# Substitutions in a nanobody against the iron donor protein CyaY

Target, CyaY from an Acidobacteriota bacterium: MDISEFQQRASDLFEQLQDGLDRYQDDLDYEFGHAKLVIHALTKPDVYVVNTQQAAFQMWMAGQAKAWHFDWDEQREDWYDAKNKIGIHEALSTCLSQLCGKAITL

Starting nanobody, numbered sequentially rather than by an antibody scheme: QVQLVESGGGLVQAGGSLRLSCAASGFTFSGKRTAWYRQAPGKEREWVAAILPRGGTTKYADSVKGRFTISRDNAKNTVYLQMNSLKPEDTAVYYCYVYIGEFYWGQGTQVTVSA

Predicted starting complex, target first:
Amino acid sequence: MDISEFQQRASDLFEQLQDGLDRYQDDLDYEFGHAKLVIHALTKPDVYVVNTQQAAFQMWMAGQAKAWHFDWDEQREDWYDAKNKIGIHEALSTCLSQLCGKAITL
Amino acid sequence: QVQLVESGGGLVQAGGSLRLSCAASGFTFSGKRTAWYRQAPGKEREWVAAILPRGGTTKYADSVKGRFTISRDNAKNTVYLQMNSLKPEDTAVYYCYVYIGEFYWGQGTQVTVSA
């Protein structure tokens, strides 16, 4: 993967996540800029952060003292963390569902 | 250095009003989720109100809707909580909160509402 492809796939992911988060405006809000998406719960102080790590061609996610590092997986066509064995949509959906106390599917 | 300093708490009779202030230094509130939380003795800290990062939309806990108003003055870099029609159950320490790469809380300001 070259820088141009990484930037396009990262941009696509951020757009997909924002579109999904917009379905849950009663529970979540977010701020996005400089390749960093900060996701806020409405009632809790906790956040989840998704940002690029361009030097590694990775997407990074962090929250609640945990971190995930996702590589683009060509076979899955998804950002996948091989260490935690999970894609970014499922990881974030699970974490936000626990945080909000209701089903969040991104 | 980021700091949040709350003020404006005190003793007030039920039905009365108070305005809390949260003055910030080391950053600007604009574009950030800012919130008020409160904690009564022996209870968990609970959310009261927030200004959301997108569009400056305000949100309130059901227990305070119609009585409390959160606002922000960007020129003074200060967030306010106007509290009207106060009830004894509003008695708590009120904390200002922001996330800007790290979690920041003010020291808290005591609000006591007498019957």
């Amino acid at each position: 993967m070259d820088i141009s492809e990484f930037q396009q796939r990262a941009s696509d992911l951020f757009e997909q996540l924002q579109d999904g988060l917009d379905r849950y405006q009663d529970d979540l809000d977010y701020e996005f800029g400089h390749a960093k998406l900060v996701i806020h719960a409405l009632t809790k102080p906790d956040v989840y952060v998704v940002n690029t790590q361009q030097a590694a061609f990775q997407m990074w996610m962090a929250g609640q003292a945990k971190a995930w590092h996702f590589d683009w997986d060509e076979q899955r066509e998804d950002w996948y963390d091989a260490k935690n064995k999970i894609g970014i949509h499922e990881a974030l959906s699970t974490c936000l569902s626990q945080l909000c106390g209701k089903a969040i599917t991104l | 250095q980021v700091q949040l300093v709350e003020s404006g708490g005190g003793l007030v009779q039920a039905g009365g009003s108070l305005r809390l202030s949260c003055a910030a230094s080391g950053f600007t509130f604009s574009g950030k989720r800012t919130a008020w939380y409160r904690q009564a003795p022996g209870k968990e800290r609970e959310w009261v109100a927030a200004i959301l990062p997108r569009g400056g939309t305000t949100k309130y806990a059901d227990s305070v809707k119609g009585r409390f108003t959160i606002s922000r003055d960007n020129a003074k870099n200060t967030v306010y909580l106007q509290m009207n029609s106060l009830k004894p159950e509003d008695t708590a320490v009120y904390y200002c909160y922001v996330y800007i790469g790290e979690f920041y809380w003010g020291q808290g300001t005591q609000v006591t509402v007498s019957a």

All structures and binding effects described here were computed, not measured.

1. The candidate bearing Y97->R/Y99->W was predicted to fall far short of the baseline, here the starting nanobody. In CDR3, Y97 had rested on target P45 and hydrogen-bonded to its backbone, while Y99 lay against target V38, H40, V47 and V49. The variant could not be placed reliably on CyaY. A new charge or a larger ring may have suited this mostly nonpolar surface poorly.

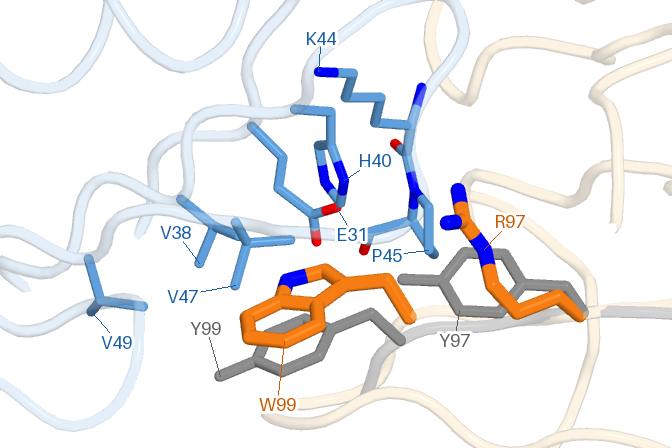
Y97->R/Y99->W overlaid on the baseline pose near target V38, H40, P45, V47 and V49, with old side chains gray, new ones orange and target residues blue. These views use one predicted model apiece and draw its polar contacts as dashes; the text counts only contacts that most of the models share.

2. In the presence of R54->Y/K59->I, predicted binding was greatly diminished. Both original CDR2 residues had formed salt bridges, R54 with target D22 and D29, and K59 with target D26. No dependable binding geometry emerged for the variant. Removing positive charge opposite this acidic patch was a plausible cause, though the blame could not be divided between the substitutions.

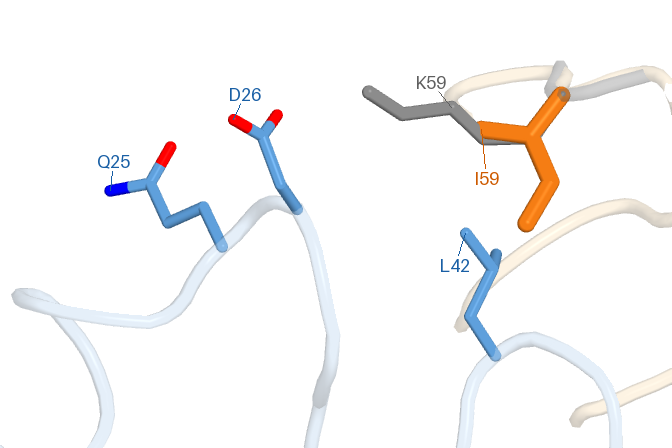
K59->I overlaid on the baseline pose, beside target Q25, D26 and L42.

3. Y97->M/Y99->W yielded a far looser binder than the baseline in the prediction. The model again found no convincing arrangement, even with uncharged methionine replacing the tyrosine that had covered target P45. Tryptophan at binder position 99, shared with candidate 1, may have been too bulky for the target's valine patch, but both candidates had also lost Y97.

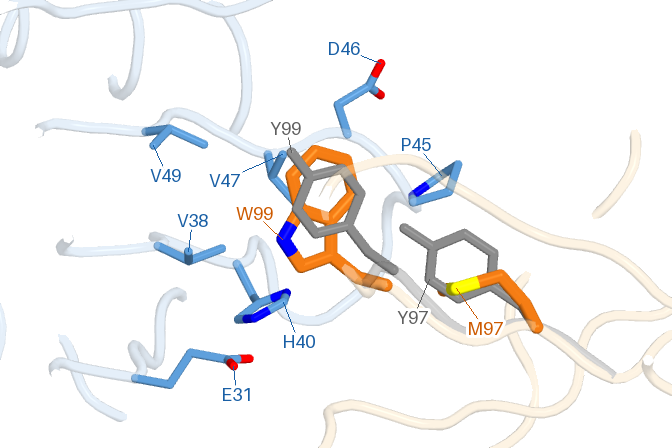
Y97->M/Y99->W overlaid on the baseline pose, near target V38, H40, P45, V47 and V49.

4. The nanobody carrying R54->H/Y97->S was computed to underperform the baseline by a wide margin. Histidine is shorter than arginine and mostly neutral, so it was unlikely to preserve the salt bridges to target D22 and D29. Serine offered no ring to lay over target P45. These remained chemical inferences, because the variant's position on the target was uncertain.

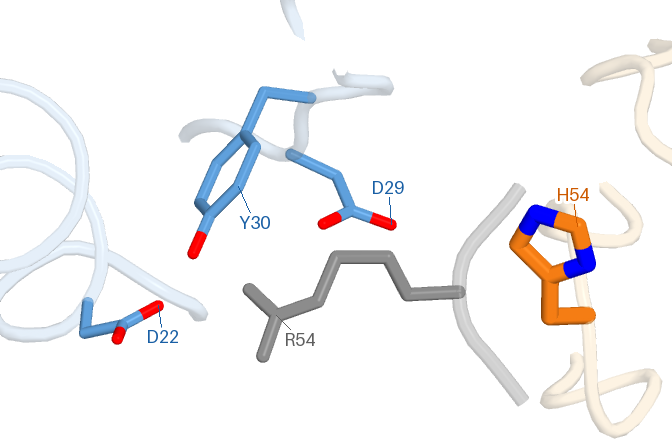
R54->H overlaid on the baseline pose, beside target D22, D29 and Y30.

5. With R33->K/R54->I, modelled binding appeared much weaker. In CDR1, R33 had leaned on target H40 and hydrogen-bonded to the backbone of target A41 and L42. Lysine kept the charge but lacked arginine's broad hydrogen-bonding group, and isoleucine at binder position 54 could not pair with acidic residues. Without a trustworthy model of the complex, either change could have been responsible.

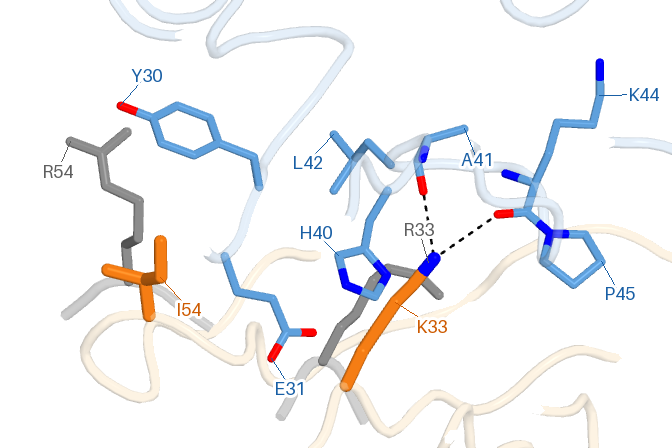
R33->K/R54->I with target Y30, E31, H40, A41 and L42.

6. R54->H/F103->L, applied to the baseline, gave a binder expected to be far looser. H54 still lay against target Y30 and hydrogen-bonded to its backbone, but the salt bridges to target D22 and D29 were gone. In CDR3, F103 had covered target P45, D46 and V47, whereas leucine reached only P45. Framework Y37 also lost its hold on target T43. Lost charge pairing and reduced packing may both have contributed.

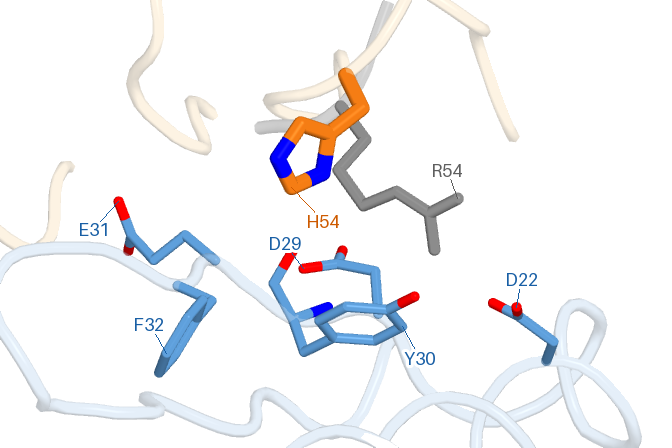
R54->H with target D22, D29 and Y30.

7. The candidate bearing R33->L was predicted to perform far below the baseline. Leucine's side chain could not reproduce arginine's hydrogen bonds to the backbone of target A41 and L42, and no reliable complex was obtained. This suggested that, in the starting sequence, those bonds helped to seat the nanobody.

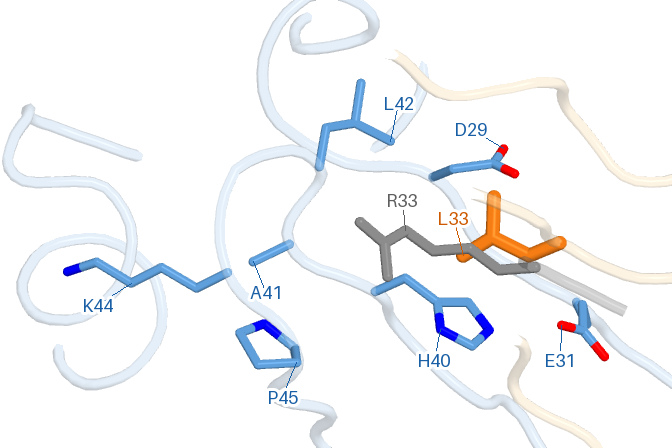
R33->L with target D29, E31, H40, A41 and L42.

8. In the presence of Y97->D, computed binding was diminished. Aspartate only grazed target P45, where tyrosine had supplied both packing and a hydrogen bond. Binder L52 gained contact with target L42, but binder Y37 parted from target T43. Aromatic rings sit well against proline, and a short, charged side chain was probably a poor replacement.

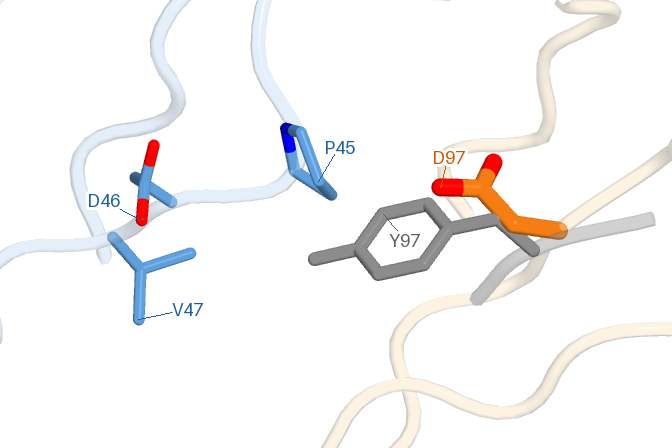
Y97->D with target P45, D46 and V47.

9. R33->F produced a binder predicted to be looser than the baseline. The ring lay against target H40 and L42 but could not hydrogen-bond to the backbone there. Binder Y37 shifted from target T43 to K44, and binder Y97 lost its hydrogen bond to target P45. The added packing apparently did not repay the lost polar contacts.

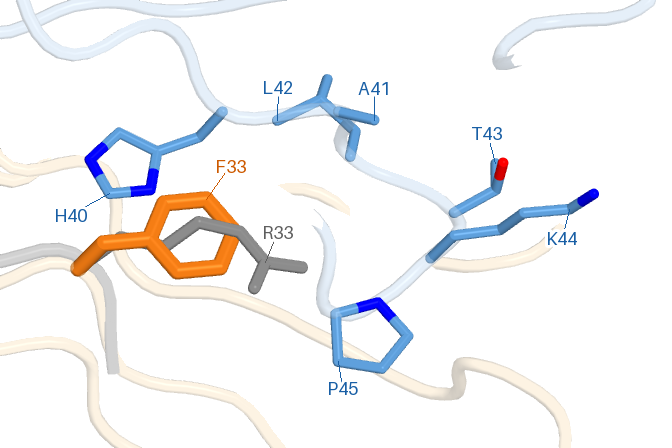
R33->F with target H40, A41, L42 and T43.

10. The nanobody carrying L52->A underperformed the baseline in the prediction. This CDR2 leucine had rested against target D29, which alanine scarcely reached. D29 changed salt-bridge partners, from binder R54 to R33, and the backbone of R33 gained a hydrogen bond to target E31. Leucine's bulk may have supported an arrangement worth more than these new contacts.

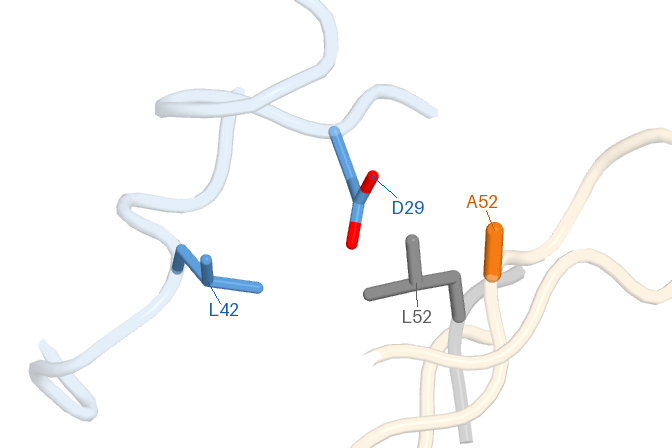
L52->A with target D29 and L42.

11. With R54->Y/K59->H, modelled binding appeared reduced. Y54 made no lasting contact with CyaY. H59 stayed against target L42 but traded the salt bridge with target D26 for a hydrogen bond to D29. Binder R33 again engaged target D29 and E31, while binder P53 lost contact with D29 and binder Y37 lost its hydrogen bond to target T43. The result again suggested that the acidic patch favored positive charge in CDR2.

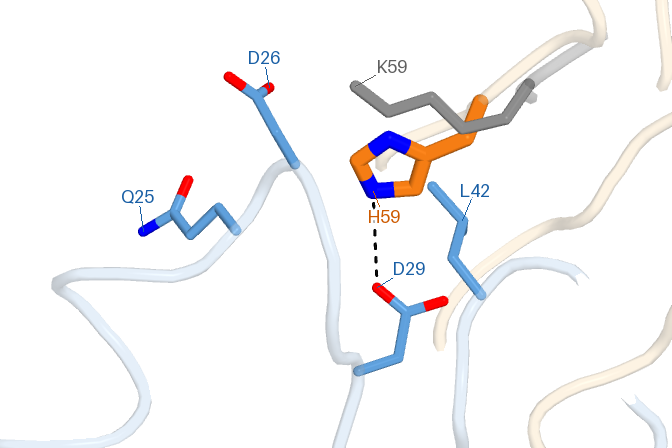
K59->H with target Q25, D26, D29 and L42.

12. P53->S/I100->V yielded a binder predicted to be tighter, and it became the baseline. In CDR2, proline had simply rested against target D29, Y30 and E31. Serine hydrogen-bonded to D29 through both its backbone and its side chain, and also to the backbone of Y30, although binder R54 lost its own hydrogen bond to Y30. Unlike proline, serine has a backbone NH and a hydroxyl to offer this polar strand. That was the likelier source of the gain, since CDR3 position 100 made no persistent contact before or after, but neither substitution was tested alone.

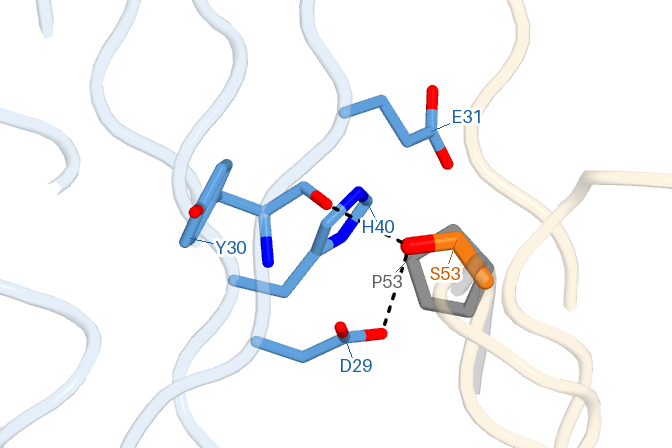
P53->S with target D29, Y30 and E31.

13. The candidate bearing R33->L was predicted to outperform the new baseline, and the substitution was carried forward. Leucine lay against target D29 and H40 and kept the hydrogen bond from its own backbone to target E31, which R33 also made in this baseline. The bonds to target A41 and L42 disappeared, as did those from binder Y37 and Y97 to target T43 and P45. In exchange, binder Y37 and L52 met target K44 and L42, respectively, and binder R54 regained its hydrogen bond to target Y30. The same substitution had fared very badly in candidate 7, so its effect depended on P53->S/I100->V. Perhaps S53 anchored the nanobody well enough to make arginine's bonds dispensable.

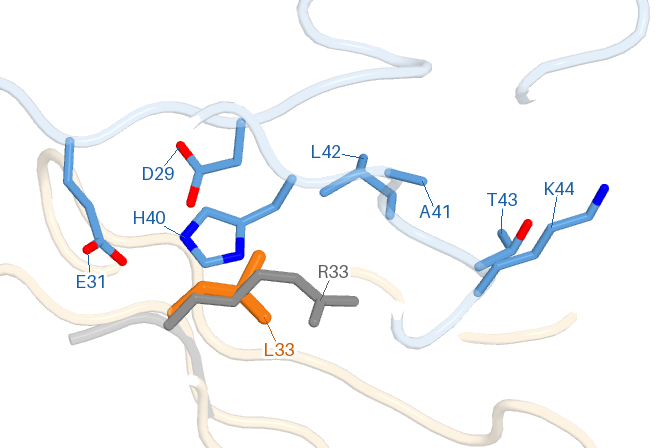
R33->L with target D29, E31, H40, A41 and L42.

14. In the presence of R54->N/Y99->E, predicted binding fell sharply. Asparagine removed the charge that had paired with target D22, and glutamate put a charge where tyrosine had covered target V38, V47 and V49. Either change could have been costly, but the complex was too uncertain for new contacts to be read.

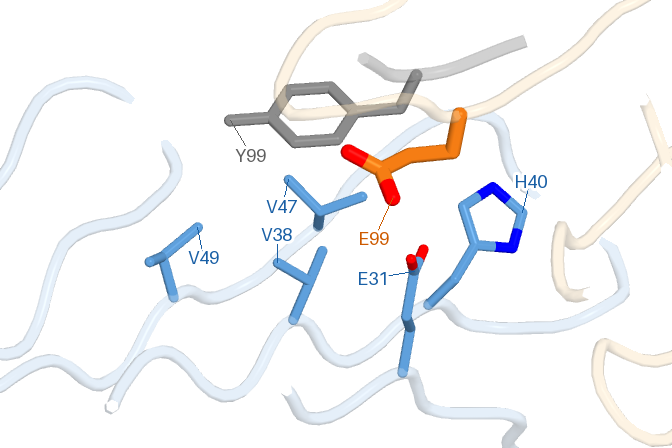
Y99->E with target V38, H40, V47 and V49.

15. S53->T/Y99->F gave a binder computed to be about equivalent to the baseline, and it was not adopted. Threonine preserved serine's hydrogen bonds and added packing against target D29 and Y30. Phenylalanine kept the target valines covered but lost target H40, and binder L33 lost its backbone bond to target E31. A small hydroxyl-bearing residue at 53 and a six-membered aromatic ring at 99 seemed sufficient, although opposing effects could have cancelled.

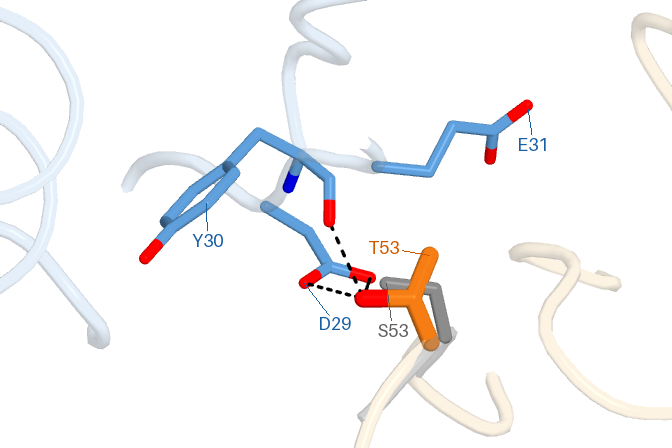
S53->T with target D29, Y30 and E31.

16. The nanobody carrying L33->F/T57->R outperformed the baseline in the prediction and replaced it. Phenylalanine retained leucine's contacts with target D29, E31 and H40 and extended to target L42. In CDR2, T57 had made no stable contact, and arginine only brushed target Q25. Binder S53 and Y99 lost their packing against target E31 and H40, respectively. The gain could have come from the larger nonpolar surface, from extra positive charge near the acidic patch, or from both. Phenylalanine had been unfavorable in candidate 9, but there it replaced arginine in a binder that still had P53.

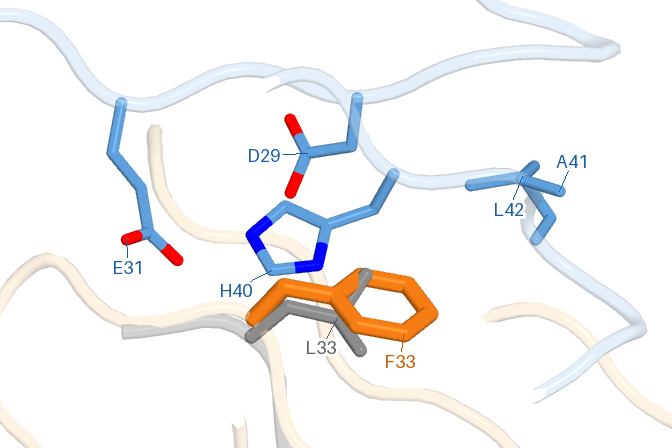
L33->F with target D29, E31, H40 and L42.

17. With R54->L/Y97->K, computed binding appeared greatly diminished, and the baseline stood. Leucine could supply neither arginine's salt bridge to target D22 nor its hydrogen bond to target Y30. Lysine replaced the ring on target P45 with a flexible, charged chain. No credible placement was found, so the contribution of each loss remained unknown.

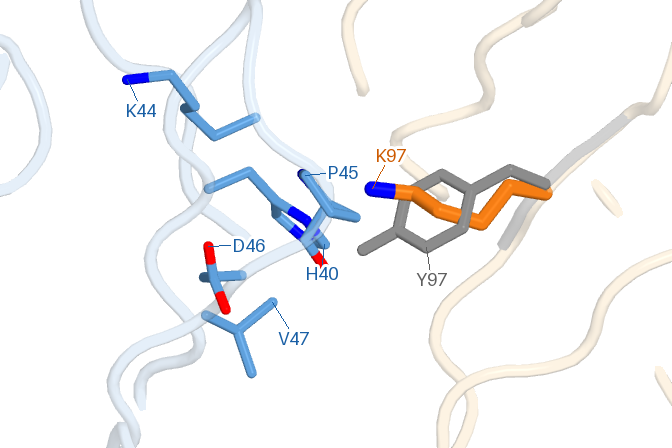
Y97->K with target K44, P45, D46 and V47.

The best design overall was candidate 16, which carried R33->F/P53->S/T57->R/I100->V relative to the start. It was predicted to bind far better than the starting nanobody, and its interface was modelled with confidence.

Final nanobody: QVQLVESGGGLVQAGGSLRLSCAASGFTFSGKFTAWYRQAPGKEREWVAAILSRGGRTKYADSVKGRFTISRDNAKNTVYLQMNSLKPEDTAVYYCYVYVGEFYWGQGTQVTVSA

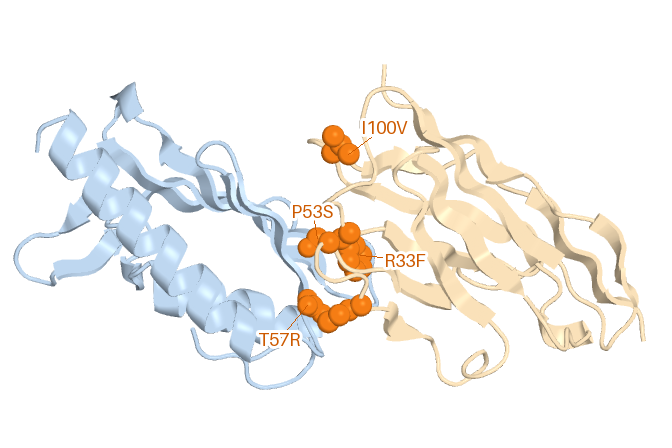
The whole final complex, with the target pale blue, the binder pale orange and the side chains that differ from the start as orange spheres.

Against the acidic region of CyaY, the predictions favored positive charge and hydrogen-bond donors in CDR2. Binder R54 paired with target D22, and binder K59 with target D26. Every candidate that replaced R54 lost ground, although each also carried another substitution. At binder position 53, serine supplied hydrogen bonds to target D29 and Y30, and threonine appeared able to do the same. Position 52 did better with leucine than with alanine.

Elsewhere, the predictions favored aromatic side chains. Binder Y99 covered target V38, V47 and V49, binder Y97 and W105 lay on target P45, and binder F103 met target D46 and V47. Framework Y37 and W47 held the target loop from L42 to P45. At binder position 33, leucine or phenylalanine against target H40 featured in improved designs only once P53->S/I100->V was present.

The changes to avoid, according to the predictions, were removing positive charge from CDR2, shortening L52 to alanine, replacing R33 while P53 remained, and giving up the ring at position 97. Tryptophan or glutamate at 99 and leucine at 103 were also suspect, though they were seen only alongside other substitutions.